The binder covers a mixed surface on elongation factor 1-beta from a Thermoproteota archaeon: a largely hydrophobic patch of strands, loops carrying prolines and glutamates, and the polar side of a helix. It is a 93-residue minibinder that meets this surface with helices 1 and 4.

Target sequence: MIGMARVLSLYRILVPPEVDLDAVKGAIPSALSEIGVQILEIEEAPLAFGVTAIRILLSAPEEEGVTDRIGEALSSIEGVSSVELERESRQG

Starting binder: SRYMEAHRQFYIAFRDARRGGLAENPEARRELVRRARRFVREGLPGDPEGDEILEQLRRIEEQADSLSPKEFEKQMRRAMQDLFKIVLRKLLQ

This is the structural model for those sequences.
């Protein structure tokens, strides 16, 4: 089935101060490369205590477990201390 | 803060173990877990949420002989991320 419906997802990942933030940012596209996602936007901002939040807006095919696979992939990036799905909506 | 330092020490020990091949030796895995437990105990002494992390780590230590390196890494990463959530919540209140 060619996925005509997609899921728009906003993830927030947290990166603590001891971690190389540029390395984490550079790893996001490759961590998600095996999932049929489009990365629409990446935005970073300081959170607190030297922790940085990176918000990643994604479009992915609507498949069972796709948001769990994305979360696991992001969680597996070295230096990511937290992954949260902030928003999710259907596009179709 | 003592909370952030506990996570920092855990992260560095785990990162170094991953980069060194995540110790394919079960005894080295147990040593990593014992170090992680010490960091948690020192950073969150007498804290019930810290005690939950200590129990999680104790279960990982018991399974050191039977877990694959990949599954051991996954469970340690989860424990570290769970610790981070507790730490951040305590600091943000």

Every structure and binding effect described here is computed, not measured. Each mutant is built on and compared with the best design so far, the incumbent. Replacements are always in the binder.

## Mutant 1: H7Y

Where H7Y is made, predicted affinity is preserved. On helix 1, H7 rests against target P16 and hydrogen-bonds to target E18 and S81. Tyrosine keeps the P16 and S81 contacts but drops the bond to E18. Elsewhere, binder R18 gains a hydrogen bond to the backbone of target S76, while binder M4 and Q81 each give up some contact. The starting design stays.

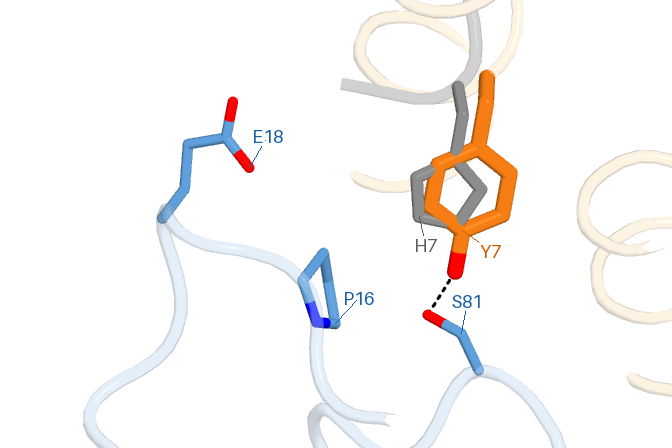
H7Y beside target P16, E18 and S81, with the old side chain gray, the new one orange and target residues blue. These views use one predicted model apiece and draw its polar contacts as dashes; some don't hold up in repeat predictions, and the text doesn't count them.

## Mutant 2: R18T

R18T greatly weakens predicted binding. R18, on helix 1, only grazes target S76 and E78, yet the mutant cannot be placed reliably on the target. Losing positive charge near a glutamate may matter, but such light contacts don't explain so large a drop.

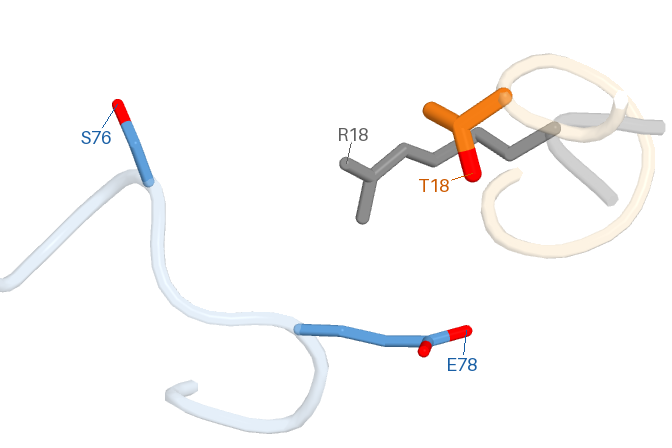
R18T laid onto the earlier design's pose, near target S76 and E78.

## Mutant 3: R8Q+Y11F+K74I

Quick pass on R8Q+Y11F+K74I: it seems to hurt modelled binding badly. In the incumbent, R8 lies against target E18, Y11 covers target E18, V19 and G79, and K74 on helix 4 brushes target E72. The mutant has no convincing bound arrangement. Removing positive charges and a hydroxyl beside acidic residues is a plausible cause, though no single replacement can be blamed.

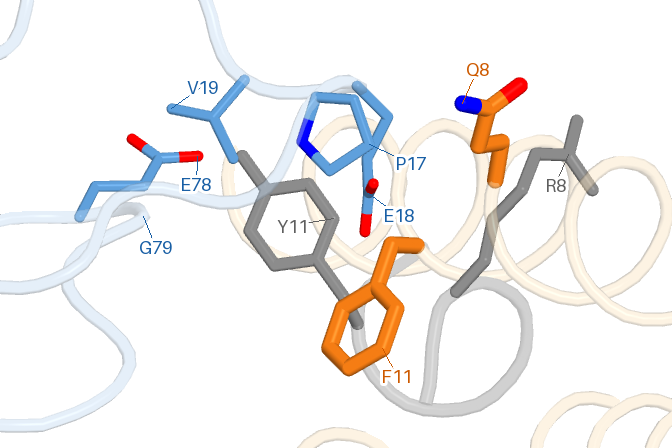
Y11F and R8Q with target P17, E18, V19, E78 and G79.

## Mutant 4: Q81R

The Q81R variant loses a great deal of predicted affinity. Q81, on helix 4, hydrogen-bonds to the backbone of target S75 and V80 and to the S75 side chain. With arginine, no dependable complex emerges. Glutamine's amide both donates and accepts hydrogen bonds, and a longer, donor-only side chain probably cannot match that geometry.

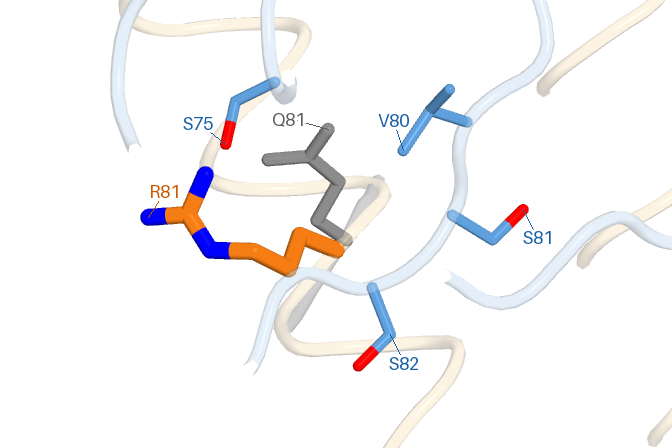
Q81R with target S75, V80, S81 and S82.

## Mutant 5: Q81L

Flagging Q81L: probably far looser than the incumbent, by prediction. Again the binder's placement is uncertain. Leucine is close to glutamine in size but has no polar tip, which suggests that this position needs hydrogen bonding as well as fit.

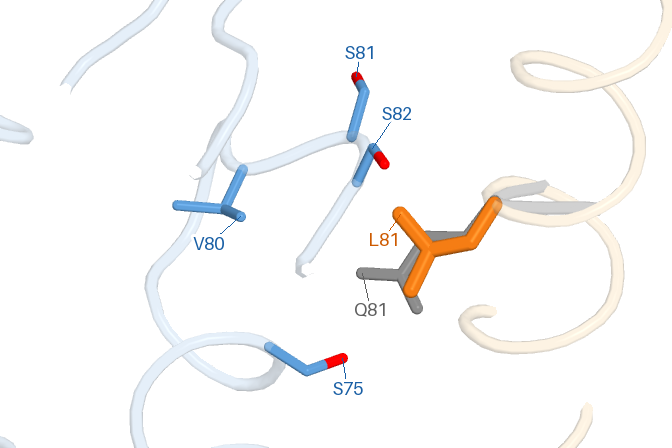
Q81L laid onto the earlier design's pose, with target S75, V80, S81 and S82.

## Mutant 6: M80R

I'd call M80R a predicted winner for binding. M80, on helix 4, makes no lasting contact with the target, whereas arginine hydrogen-bonds to target S81 and the backbone of target V80. Its long reach and donor groups appear to extend the polar network around binder Q81. This mutant becomes the incumbent.

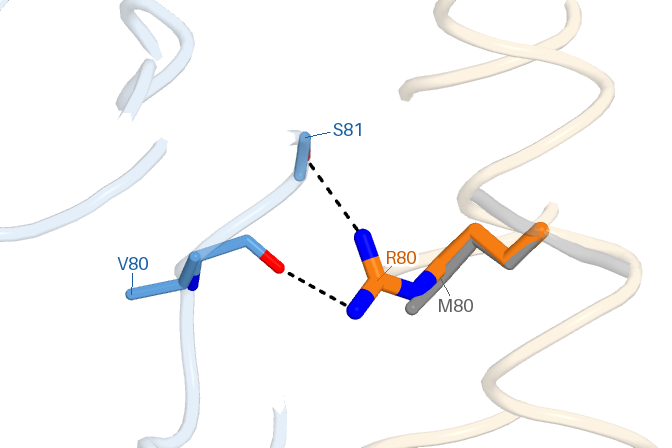
M80R with target V80 and S81.

## Mutant 7: H7Y+R15P+R77K

Where H7Y+R15P+R77K is made, computed affinity falls steeply. In the incumbent, R77 on helix 4 forms a salt bridge with target E72 and hydrogen-bonds to target S75 and S76, while R15 skims target E78. The mutant yields no trustworthy pose. Proline may disrupt helix 1, lysine may not reproduce arginine's bonds, and H7Y may contribute too.

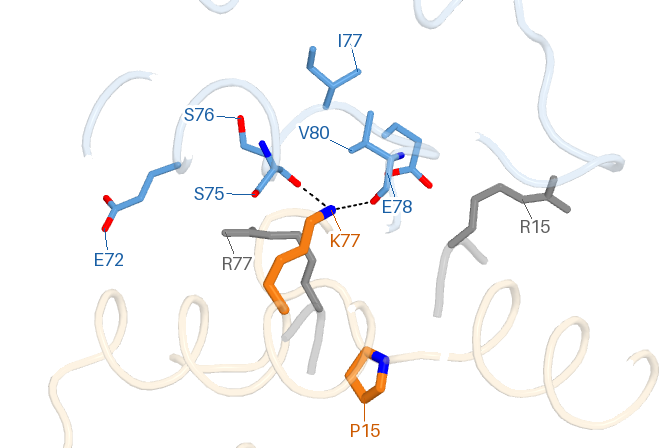
R77K and R15P with target residues including E72, S75, S76 and E78.

## Mutant 8: H7Y with R80 present

H7Y now sharply weakens predicted binding. Tyrosine still bonds to target S81 but loses histidine's contacts with target P16 and E18. Along helix 1, M4 leaves target P17, R8 leaves target E18, and R18 trades the salt bridge it now has with target E78 for a bond to the S76 backbone.

The same replacement is neutral in the starting design. Since binder R80 also uses target S81, my guess is that less room remains for the larger ring.

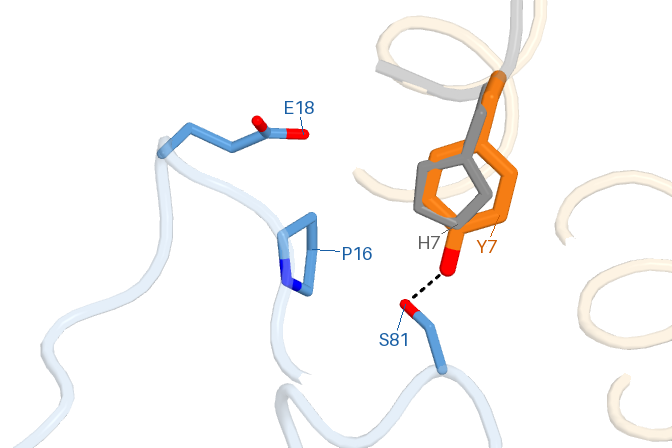
H7Y with target P16, E18 and S81.

## Mutant 9: E73L

Quick pass on E73L: it seems to help predicted binding. Neither side chain at this helix 4 position holds a contact with the target, but nearby binder R77 now settles against target S75. The benefit is presumably indirect, perhaps from less negative charge near an acidic surface or from a steadier helix. E73L is carried forward with M80R.

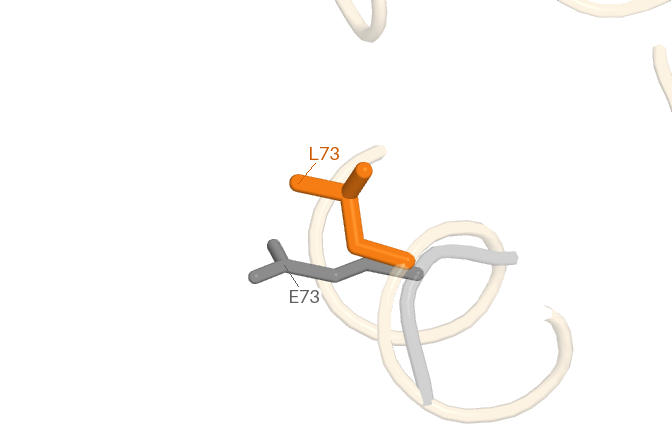
E73L, with no target residue close enough to draw.

## Mutant 10: L22G

The L22G variant keeps about the same modelled affinity. Position 22 lies in a binder loop and does not engage the target as either leucine or glycine, which fits the result. The replacement is not kept.

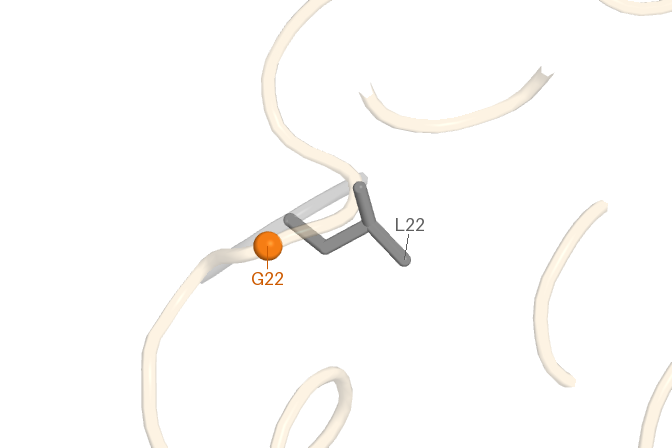
L22G, with no target residue near enough to show.

## Mutant 11: R19Q+K74E+L88I

Flagging R19Q+K74E+L88I: expected to be much looser than the incumbent. The salt bridges from binder R19 to target E78 and from binder K74 to target E72 both disappear. On helix 4, L88 lightly touches target L14, L47 and F49, while isoleucine only brushes target V51. Binder Y11 gains a hydrogen bond to target E78, evidently too little to compensate. I suspect the charge changes, but they aren't tested separately.

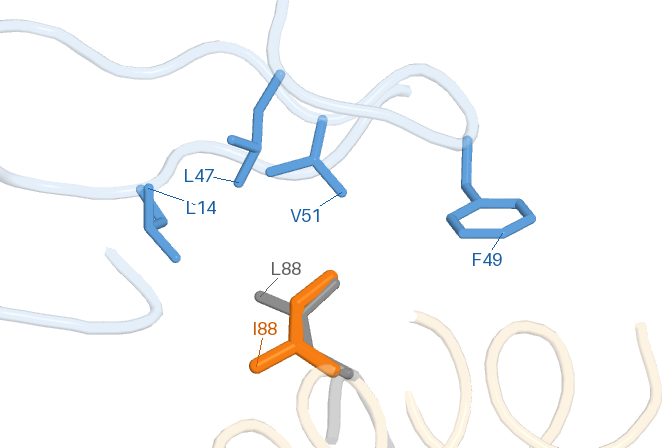
L88I with target L14, L47, F49 and V51.

## Mutant 12: R8E+R19E+R77E

I'd call R8E+R19E+R77E a heavy loser for predicted binding. These arginines meet target E18, E78 and E72, respectively, and with glutamates in their place no credible complex forms. Repulsion between like charges is the natural reading, although each position's share is unknown.

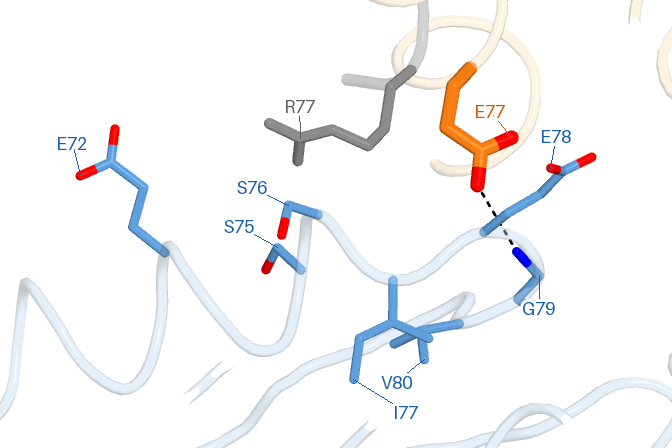
R77E with target residues including E72, S75 and S76.

## Mutant 13: R8K+L44F+L88W

Where R8K+L44F+L88W is made, predicted affinity climbs. K8 maintains the contact with target E18, and loop position 44 stays out of the interface. W88 packs against target L14, L47 and V51, a hydrophobic patch that leucine hardly reaches. Binder R77 and Q81 gain hydrogen bonds to target S75, and binder F84 picks up target P16. In exchange, binder H7 loses its bond to target S81 and binder L92 leaves target F49.

Tryptophan's broad ring is a tempting explanation, but the gain belongs to the set, and all three are carried forward.

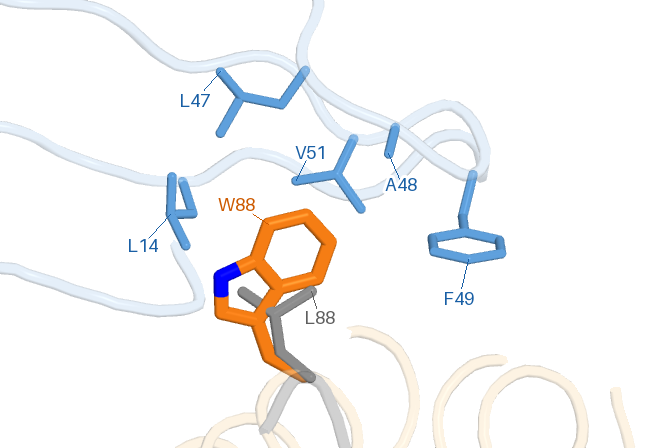
L88W with target L14, L47, A48, F49 and V51.

## Mutant 14: R18V

R18V leaves computed binding essentially unchanged. Valine gives up the salt bridge to target E78 and makes no contact in return, so the bridge looks dispensable here, perhaps because binder R19 also pairs with E78. Similarly shaped threonine is very costly in the starting design, so the improved interface may be cushioning the loss. The incumbent keeps R18.

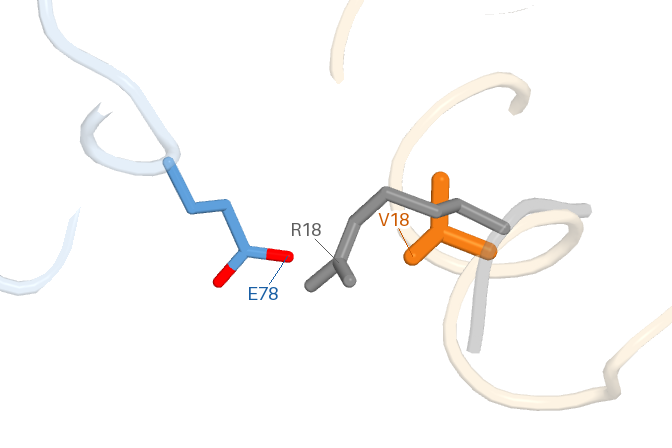
R18V with target E78.

## Mutant 15: R78K+R80Q+Q81K

Quick pass on R78K+R80Q+Q81K: it seems to hurt predicted binding severely. On helix 4, K78 lacks arginine's salt bridge to target E72, and Q80 loses the hydrogen bonds to target V80 and S81. K81 still bonds to target S75 but no longer to V80. Binder R77 also loses its bridge to target E72 and part of its hold on S75. This network apparently depends on side-chain shape as well as polarity.

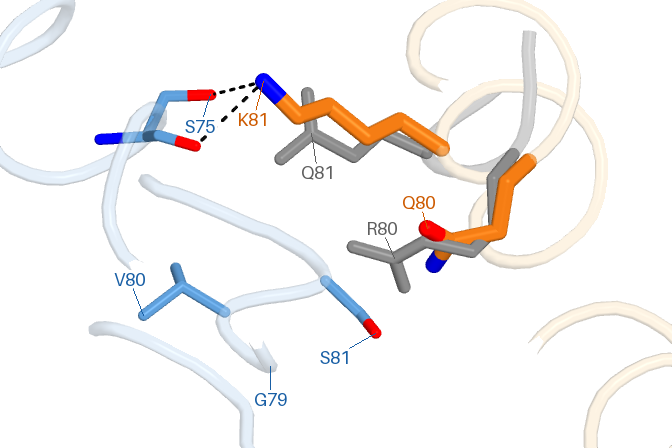
Q81K and R80Q with target S75, G79, V80 and S81.

## Mutant 16: F84M

The F84M variant loses much of its predicted affinity. From helix 4, F84 nestles among target L14, P16, V51, S81 and S82, and methionine retains only S81. A flexible hydrophobic chain seems unable to fill the space that the flat ring occupies.

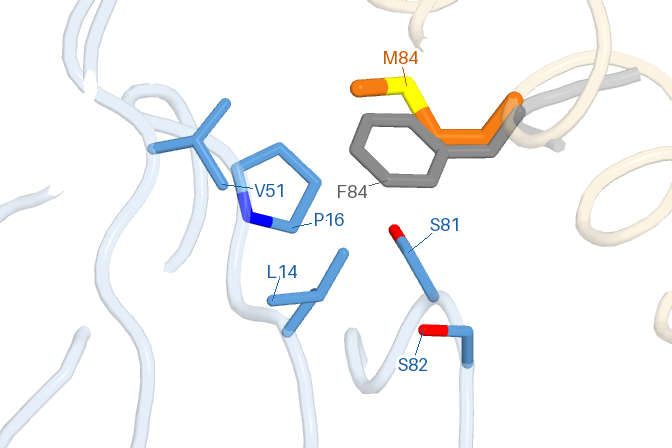
F84M with target L14, P16, V51, S81 and S82.

## The best design and what the predictions favor

The best design is mutant 13, which carries R8K+L44F+E73L+M80R+L88W. It is predicted to bind far better than the start, with a confidently modelled interface.

Final binder: SRYMEAHKQFYIAFRDARRGGLAENPEARRELVRRARRFVREGFPGDPEGDEILEQLRRIEEQADSLSPKEFLKQMRRARQDLFKIVWRKLLQ

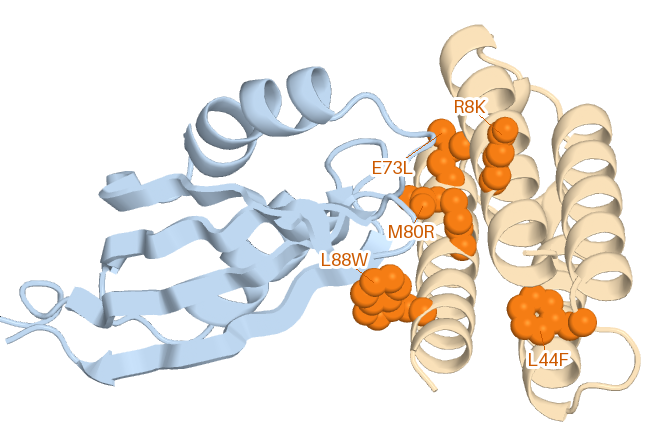
The final complex, with the target pale blue, the binder pale orange and side chains that differ from the start as orange spheres.

Over the target's hydrophobic strands, the predictions favor large aromatic side chains on helix 4. Binder F84 has the most direct support, while W88 arrives as part of a combination, and L91 covers target F49 alongside them. The polar region calls for precisely shaped hydrogen-bonding groups: glutamine at binder position 81 and arginine at 80, which together engage target S75, V80 and S81.

Around the acidic rim, the predictions favor positive charge, with binder R77 and R78 at target E72, binder R19 at target E78, and lysine or arginine at position 8 beside target E18. Binder H7 and Y11 cover the target loops, and leucine is preferred to glutamate at binder position 73.

They argue against removing the ring at 84, replacing Q81, or pairing Y7 with R80. On the less direct evidence of combined replacements, also avoid proline within helix 1 and acidic side chains facing the target's glutamates.